# Nanobody substitutions against the mRNA interferase YafQ

YafQ is a bacterial toxin that halts translation by cleaving mRNA. The site considered here is largely helical surface, bordered by the protein's N-terminus and nearby strands and loops. All structures and binding outcomes below come from computed models of the interface, and none has been measured.

Target sequence: MKHIRRSTQFKKDYKGAKKSGKNLAELQKVIYQLAAGKQLEPSYNDHPLLGNYRGCRECHIEPDWLLIYKTKETELALVRTGSHSELF

Starting nanobody: EVKLVESGGGLVQPGGSLRLSCAASGFTISNYILGWYRQTPGKQRDLVADINQGGITSYGDSVKGRFTISRDNTKNTVYLQMNSLKPEDTAVYYCAAFEPSENLGFYWGQGTQVTVSS

Folding the sequences together gives this model.
Amino acid sequence: MKHIRRSTQFKKDYKGAKKSGKNLAELQKVIYQLAAGKQLEPSYNDHPLLGNYRGCRECHIEPDWLLIYKTKETELALVRTGSHSELF
Amino acid sequence: EVKLVESGGGLVQPGGSLRLSCAASGFTISNYILGWYRQTPGKQRDLVADINQGGITSYGDSVKGRFTISRDNTKNTVYLQMNSLKPEDTAVYYCAAFEPSENLGFYWGQGTQVTVSS
Repeated sequence: MKHIRRSTQFKKDYKGAKKSGKNLAELQKVIYQLAAGKQLEPSYNDHPLLGNYRGCRECHIEPDWLLIYKTKETELALVRTGSHSELF
Repeated sequence: EVKLVESGGGLVQPGGSLRLSCAASGFTISNYILGWYRQTPGKQRDLVADINQGGITSYGDSVKGRFTISRDNTKNTVYLQMNSLKPEDTAVYYCAAFEPSENLGFYWGQGTQVTVSS
């Protein structure tokens, strides 16, 4: 079971998703699964990132709603969430 | 004040059963993901079972078919029915609730000891 850490920008991204009416329950479900050490369903298309997000992974809450995160042995760091155009 | 209180632990013989209860106060469990975790000395807390807001459950491989998690939102309580207990089930069992807010945190109980021994 991993400790969840949120970046300052993730907190802002989260509030933005809430204001835009996103289904936060689905995001929370995915975050829970990652923190609990569960394997995500293939439909989330979980994969590593390169470039500016080197060392991070992304998964798709929806086709154009991403969660960018980083895992360590005891920590889940939440980096960003939002659309592809917002994050890249 | 948010609080989770486990009860129902104890000493039981192999093959026996126990039912754990976790009463929540300071919040309503209906919108939370709830779970049971267990820990032996020197190891991390392992997921035993969890149940989401819609009643969908999952179980650790070692307890599938023997343990059942349930929730009663009207009593603000989550349960773990443990059947066919084995010595390897000996651990401290913790109730947990995953917060449905931007804080994204876990609330934990203080734990209840389960000992399976002859």

Numbering runs sequentially along each chain, without an antibody scheme. At the start, binder Ile33, Tyr37, Asp50, Phe98 and Phe106 surround target Tyr32, while the CDR3 loop extends to target Arg6 and Tyr14. Each trial modifies the incumbent, meaning the best design so far.

## Tyrosine at 98, histidine at 100

With tyrosine in place of Phe98 and histidine in place of Pro100, predicted affinity decreases sharply. In the starting CDR3, Phe98 rests against target Gln28 and Tyr32, and Pro100 grazes that same glutamine. The variant cannot be placed reliably, so its contacts are unknown and neither substitution can be blamed alone.

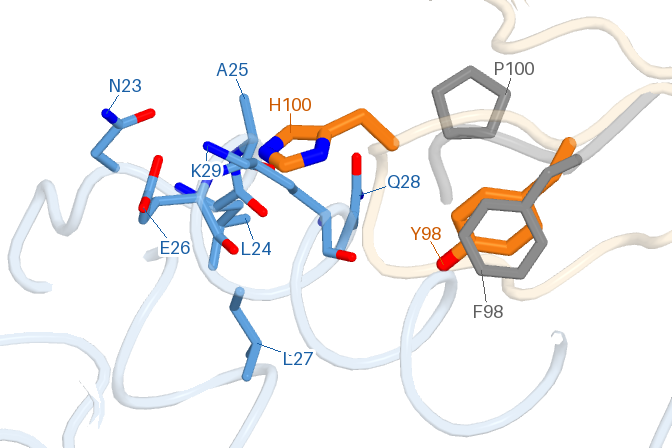
Tyr98 and His100 are overlaid on the earlier pose near target Leu24 and Gln28, with old side chains gray, new ones orange and target residues blue. Throughout, dashed lines are the polar contacts of just the one model drawn; the text follows the consensus of the predictions, so the two can differ.

## Glutamine at 50, histidine at 101, glutamate at 103

Glutamine in place of Asp50, histidine in place of Ser101 and glutamate in place of Asn103 make a far poorer predicted binder. Asp50, in CDR2, hydrogen-bonds to target Tyr32 and forms a salt bridge with target Lys38, whereas the two CDR3 residues only brush YafQ. Losing the charge pair is a plausible cause, though no dependable pose emerges to confirm it.

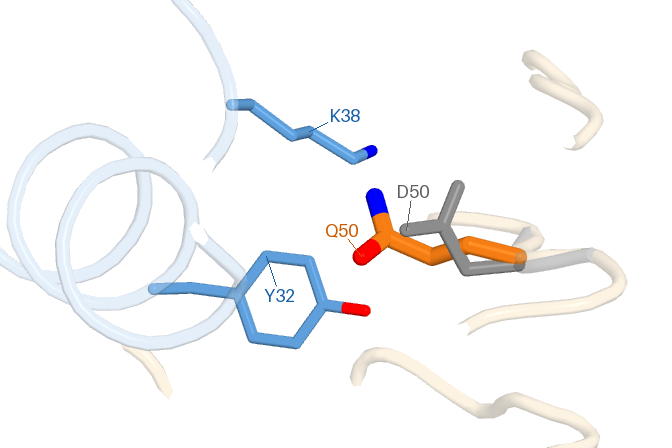
Gln50 is superimposed on the earlier pose beside target Tyr32 and Lys38.

## Threonine at 56 and 101, tyrosine at 103

Threonine in place of both Ile56 and Ser101, with tyrosine in place of Asn103, leaves predicted binding about level. The backbones of Thr101 and Pro100 gain hydrogen bonds to target Tyr14 and Gln28 respectively, and Glu102 trades packing against target Tyr14 for a salt bridge with target Lys18. Binder Tyr37, however, loses its hydrogen bond to target Tyr32. Gains and losses may cancel, and the starting design remains the incumbent.

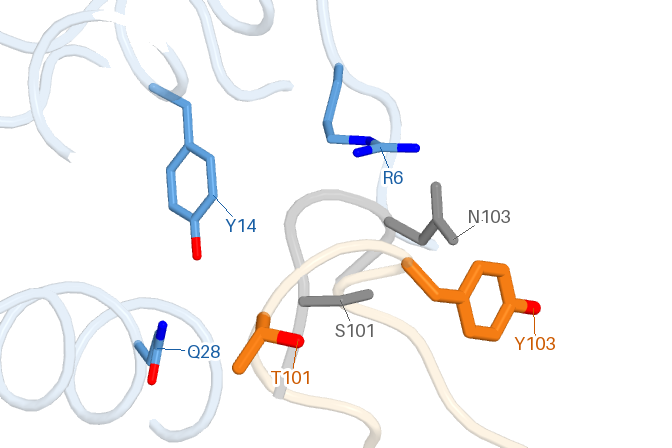
Thr101 and Tyr103 appear with target Arg6, Tyr14 and Gln28.

## Tyrosine at 103, arginine at 105

Tyrosine in place of Asn103 together with arginine in place of Gly105 is expected to help. Position 103 skims target Arg6 before and after, and position 105 has no lasting contact in either form, so the contacts do not explain the gain. Replacing a flexible glycine might steady CDR3, but this trial cannot isolate that effect. Both substitutions are carried forward.

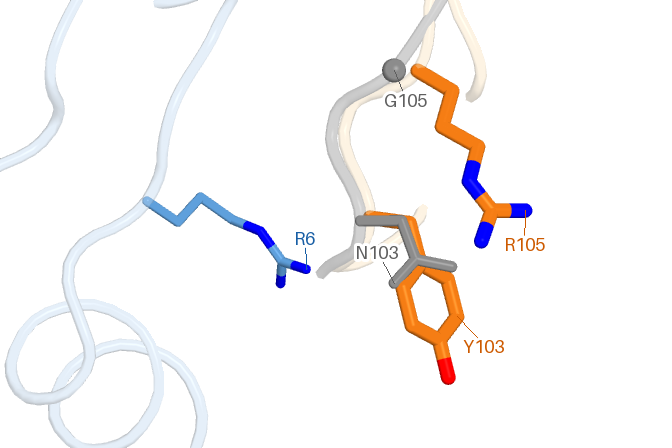
Tyr103 and Arg105 are shown with target Arg6.

## Alanine at 98

Predicted binding is much weaker with alanine in place of Phe98. The incumbent's ring lies against target Ile4, Gln28 and Tyr32, and the variant has no trustworthy placement. A methyl group probably cannot fill the space that the ring occupies. Phe98 stays.

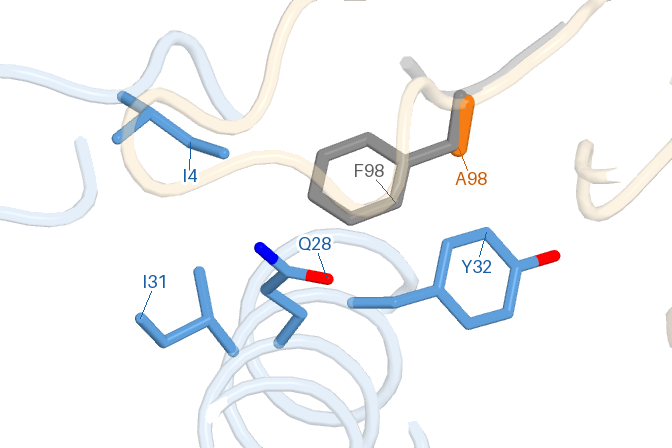
Ala98 is laid onto the earlier pose among target Ile4, Gln28, Ile31 and Tyr32.

## Methionine at 34, threonine at 101, tryptophan at 106

With methionine in place of Leu34, threonine in place of Ser101 and tryptophan in place of Phe106, predicted affinity increases. Phe106 covers target Met1 and Tyr32. Tryptophan keeps both, reaches target Ala35 and Ala36, and hydrogen-bonds to the backbone of target Lys2. Its broader ring suits the shallow surface that alanines offer, and it carries an NH donor that phenylalanine lacks.

Met34, in CDR1, makes no stable contact and Thr101 stays marginal, while binder Pro100 gains a backbone hydrogen bond to target Gln28. Trp106 seems the likeliest contributor, although it is not tested alone. All three join the incumbent.

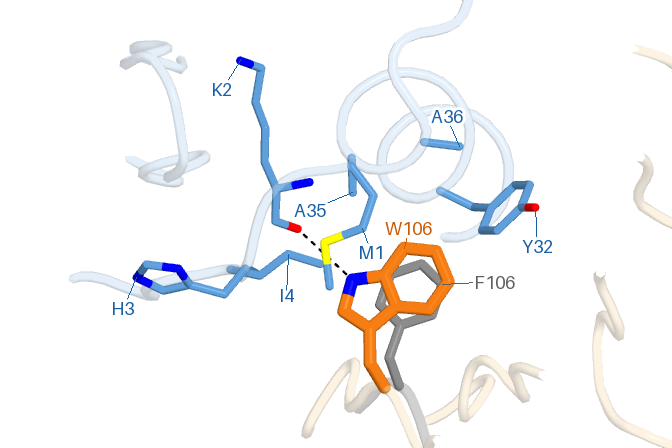
Trp106 is drawn with target Met1, Lys2, Tyr32, Ala35 and Ala36.

## Tyrosine at 98

On its own, tyrosine in place of Phe98 is expected to hurt badly. The ring still meets target Tyr32 and the residue now hydrogen-bonds to the backbone of target Gln28, but packing against target Ile4 disappears. Binder Pro100 also loses its bond to that glutamine, and Trp106 leaves target Ala36. Accommodating the hydroxyl appears to disturb a snug, nonpolar fit, and the incumbent stands.

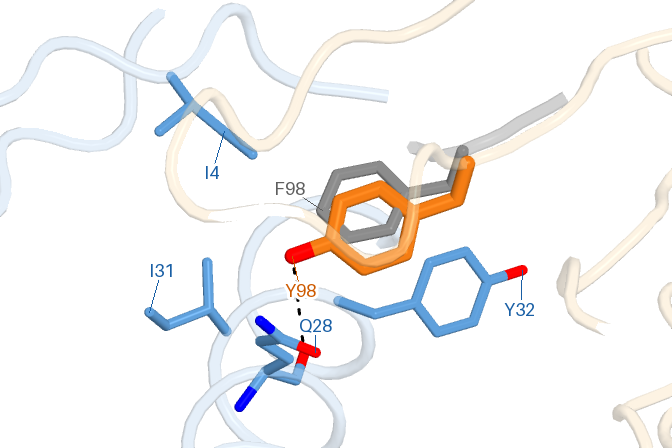
Tyr98 sits among target Ile4, Gln28, Ile31 and Tyr32.

## Aspartate at 101, methionine at 106

Aspartate in place of Thr101 and methionine in place of Trp106 yield a much poorer predicted binder. Met106 retains target Met1 and Tyr32 but gives up target Ala35, Ala36 and the Lys2 backbone bond, as might be expected of a slimmer side chain with no donor. Asp101 adds a charge and loses a faint contact with target Gln28. Either could contribute, and neither is kept.

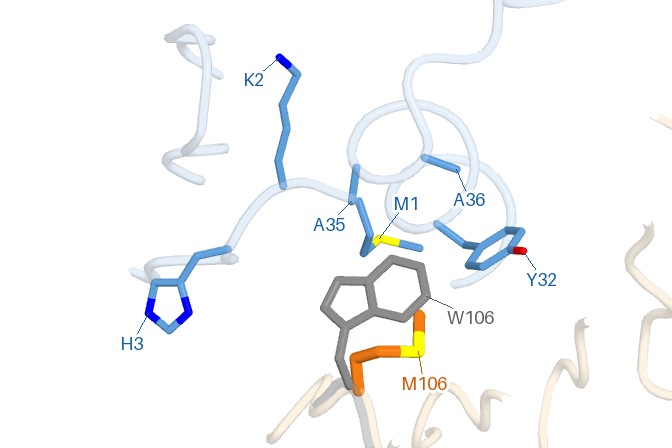
Met106 is shown against target Met1, Lys2, Tyr32, Ala35 and Ala36.

## Valine at 29

Predicted binding is stronger with valine in place of Ile29. Neither residue at this CDR1 position steadily touches YafQ, and the one contact change is that Trp106 parts from target Ala36. The interface therefore offers no explanation, though a smaller side chain might alter how the loop settles. Val29 enters the incumbent.

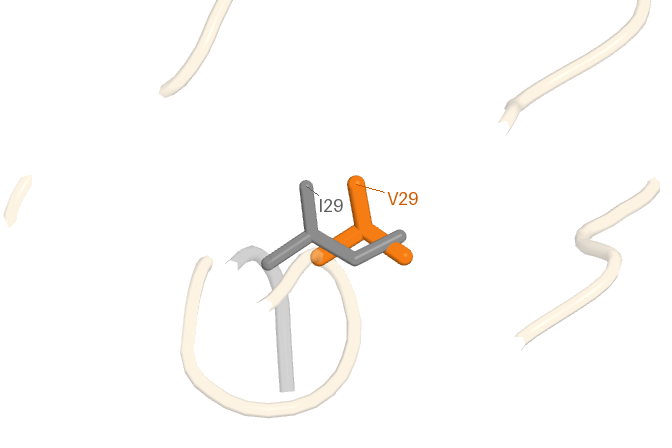
Valine in place of Ile29 is shown with no target residue near enough to draw.

## Threonine at 31 and 56

Threonine in place of both Asn31 and Ile56 makes no appreciable difference to predicted affinity. These CDR1 and CDR2 positions lack persistent contacts before and after, which may explain their tolerance. Trp106 regains target Ala36 without evident benefit, and the incumbent is unchanged.

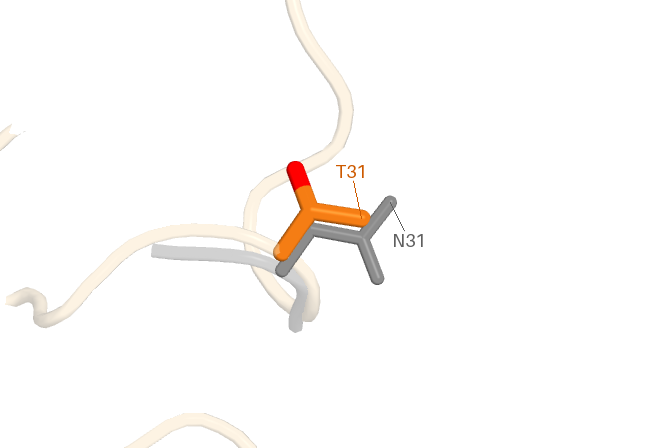
Threonine in place of Asn31 appears with no target residue in drawing range.

## Leucine at 101

Leucine in place of Thr101 greatly decreases predicted affinity. Threonine only grazes target Tyr14 and Gln28, while Leu101 forms a backbone hydrogen bond to that tyrosine. Elsewhere, the binder's framework lets go: Gln44 loses a hydrogen bond to the backbone of target Glu73 and its packing against target Thr74, and Arg45 loses a backbone bond with target Met1. The bulkier residue may tilt the nanobody, and it is not retained.

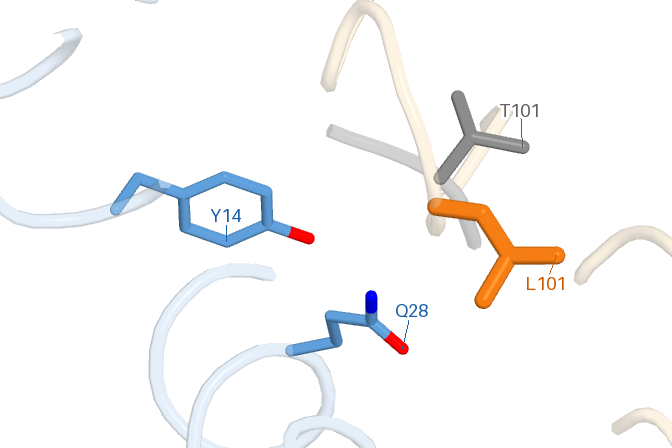
Leu101 is drawn beside target Tyr14 and Gln28.

## Valine at 101

With valine in place of Thr101, predicted binding is far weaker. Valine turns the light contacts with target Tyr14 and Gln28 into real packing, yet binder Gln44 and Arg45 lose the same contacts as with leucine. Valine and threonine are close in size, so bulk alone cannot explain both trials. The position seems to prefer a small hydroxyl-bearing side chain, and Thr101 stays.

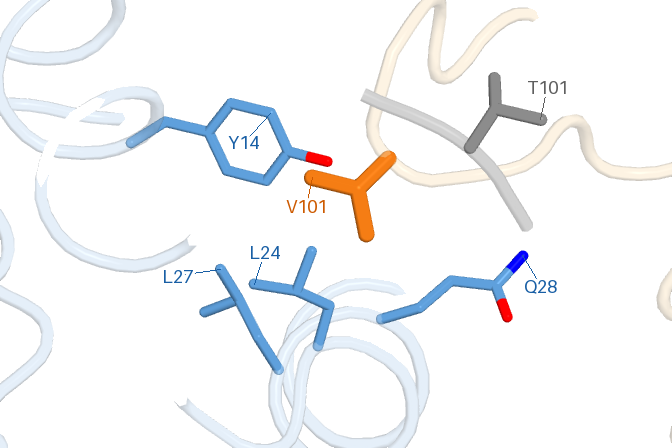
Val101 appears with target Tyr14, Leu24, Leu27 and Gln28.

## Threonine at 50 and 58, phenylalanine at 103

Threonine in place of both Asp50 and Ser58, plus phenylalanine in place of Tyr103, is expected to hurt severely. In the incumbent, Asp50 and Ser58 hold target Lys38 through a salt bridge and a hydrogen bond, while Tyr103 is peripheral. No credible bound arrangement is found for the variant, which is dropped. Disruption around that lysine is a reasonable suspect.

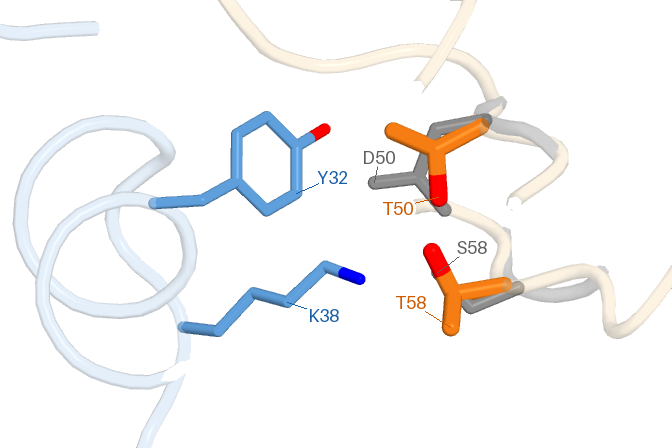
Thr50 and Thr58 are overlaid on the earlier pose near target Tyr32 and Lys38.

## Threonine at 50

Threonine in place of Asp50, alone, gives a far poorer predicted binder. The links to target Tyr32 and Lys38 vanish and the nanobody shifts, leaving Thr50 just within reach of target Gln28 and Lys29. Binder Ile33 moves from target Tyr32 to target Leu24 and Ala25, and binder Tyr37 redirects its hydrogen bond to target Gln28. This suggests that the carboxylate fixes the nanobody's position along the helix. Asp50 is retained.

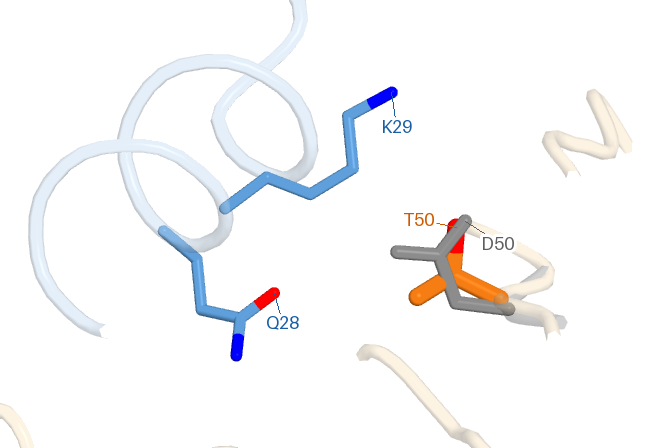
Thr50 is shown near target Gln28 and Lys29, with the old binder laid onto the new pose.

## Threonine at 31, glutamate at 105

With threonine in place of Asn31 and glutamate in place of Arg105, predicted affinity decreases. Neither position holds a steady contact before or after, but others rearrange. Thr101 engages target Tyr14 and Gln28 more closely, while Pro100 loses its bond to target Gln28, Glu102 its packing against target Tyr14, and Gln44 its packing against target Thr74. Since Thr31 is tolerated in an earlier pairing, the charge reversal at 105 is the likelier cause. Both are discarded.

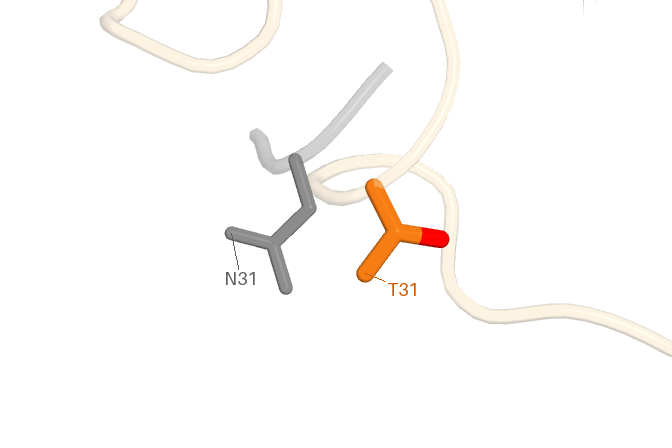
Threonine in place of Asn31 is pictured with no target residue close enough to include.

## Proline at 101, tyrosine at 106

Proline in place of Thr101 and tyrosine in place of Trp106 make predicted binding much weaker. Tyr106 touches target Met1, Ile4 and Tyr32 but misses target Ala35 and the Lys2 backbone. Pro101 presses against target Tyr14 and Gln28, and binder Ile33, Gln53 and Phe98 gain contacts with that glutamine. Binder Gln44 and Arg45 again lose their hold, echoing the other nonpolar residues at 101, although the two substitutions cannot be separated. The incumbent stands.

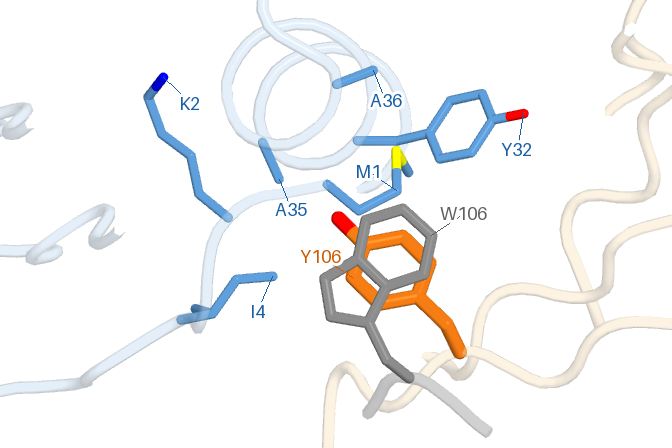
Tyr106 is drawn with target Met1, Lys2, Ile4, Tyr32, Ala35 and Ala36.

## The resulting design

The best design carries Val29, Met34, Thr101, Tyr103, Arg105 and Trp106. It is a far better predicted binder than the starting nanobody, and its interface is modelled with confidence.

Final sequence: EVKLVESGGGLVQPGGSLRLSCAASGFTVSNYIMGWYRQTPGKQRDLVADINQGGITSYGDSVKGRFTISRDNTKNTVYLQMNSLKPEDTAVYYCAAFEPTEYLRWYWGQGTQVTVSS

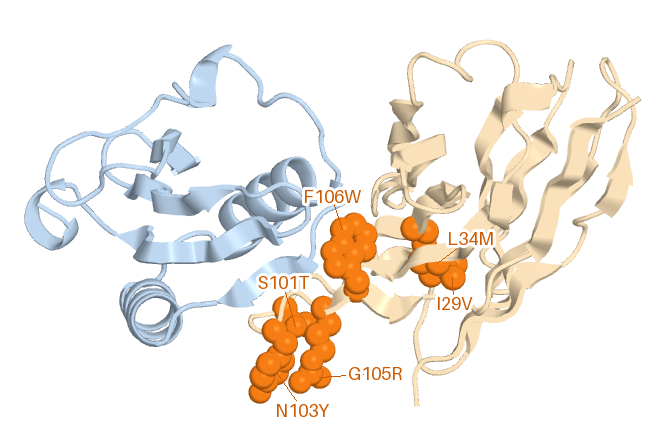
The whole complex shows YafQ in pale blue and the nanobody in pale orange, with side chains that differ from the start as orange spheres.

## What YafQ wants from a binder

The predictions favor enclosing target Tyr32 with nonpolar packing from binder Ile33, Phe98 and Trp106 and hydrogen bonds from binder Tyr37 and Asp50. Position 50 does best as aspartate, pairing with target Lys38 alongside binder Ser58. Position 98 suits a plain phenyl ring, and position 106 suits tryptophan, which spans target Met1 and Ala35 while bonding to the target's backbone.

Around this core, the models favor keeping binder Leu104 against target Ile4 and Ile31, the CDR3 backbone bonds to target Arg6 and Gln28, and the framework contacts of Gln44 and Arg45. They also favor Val29 and the pairing of Tyr103 with Arg105, for reasons the contacts leave open.

They argue against removing the charge at 50, shrinking or hydroxylating the ring at 98, placing nonpolar side chains at 101 and, less certainly, reversing the charge at 105. A new local contact is not expected to help when it costs established ones elsewhere.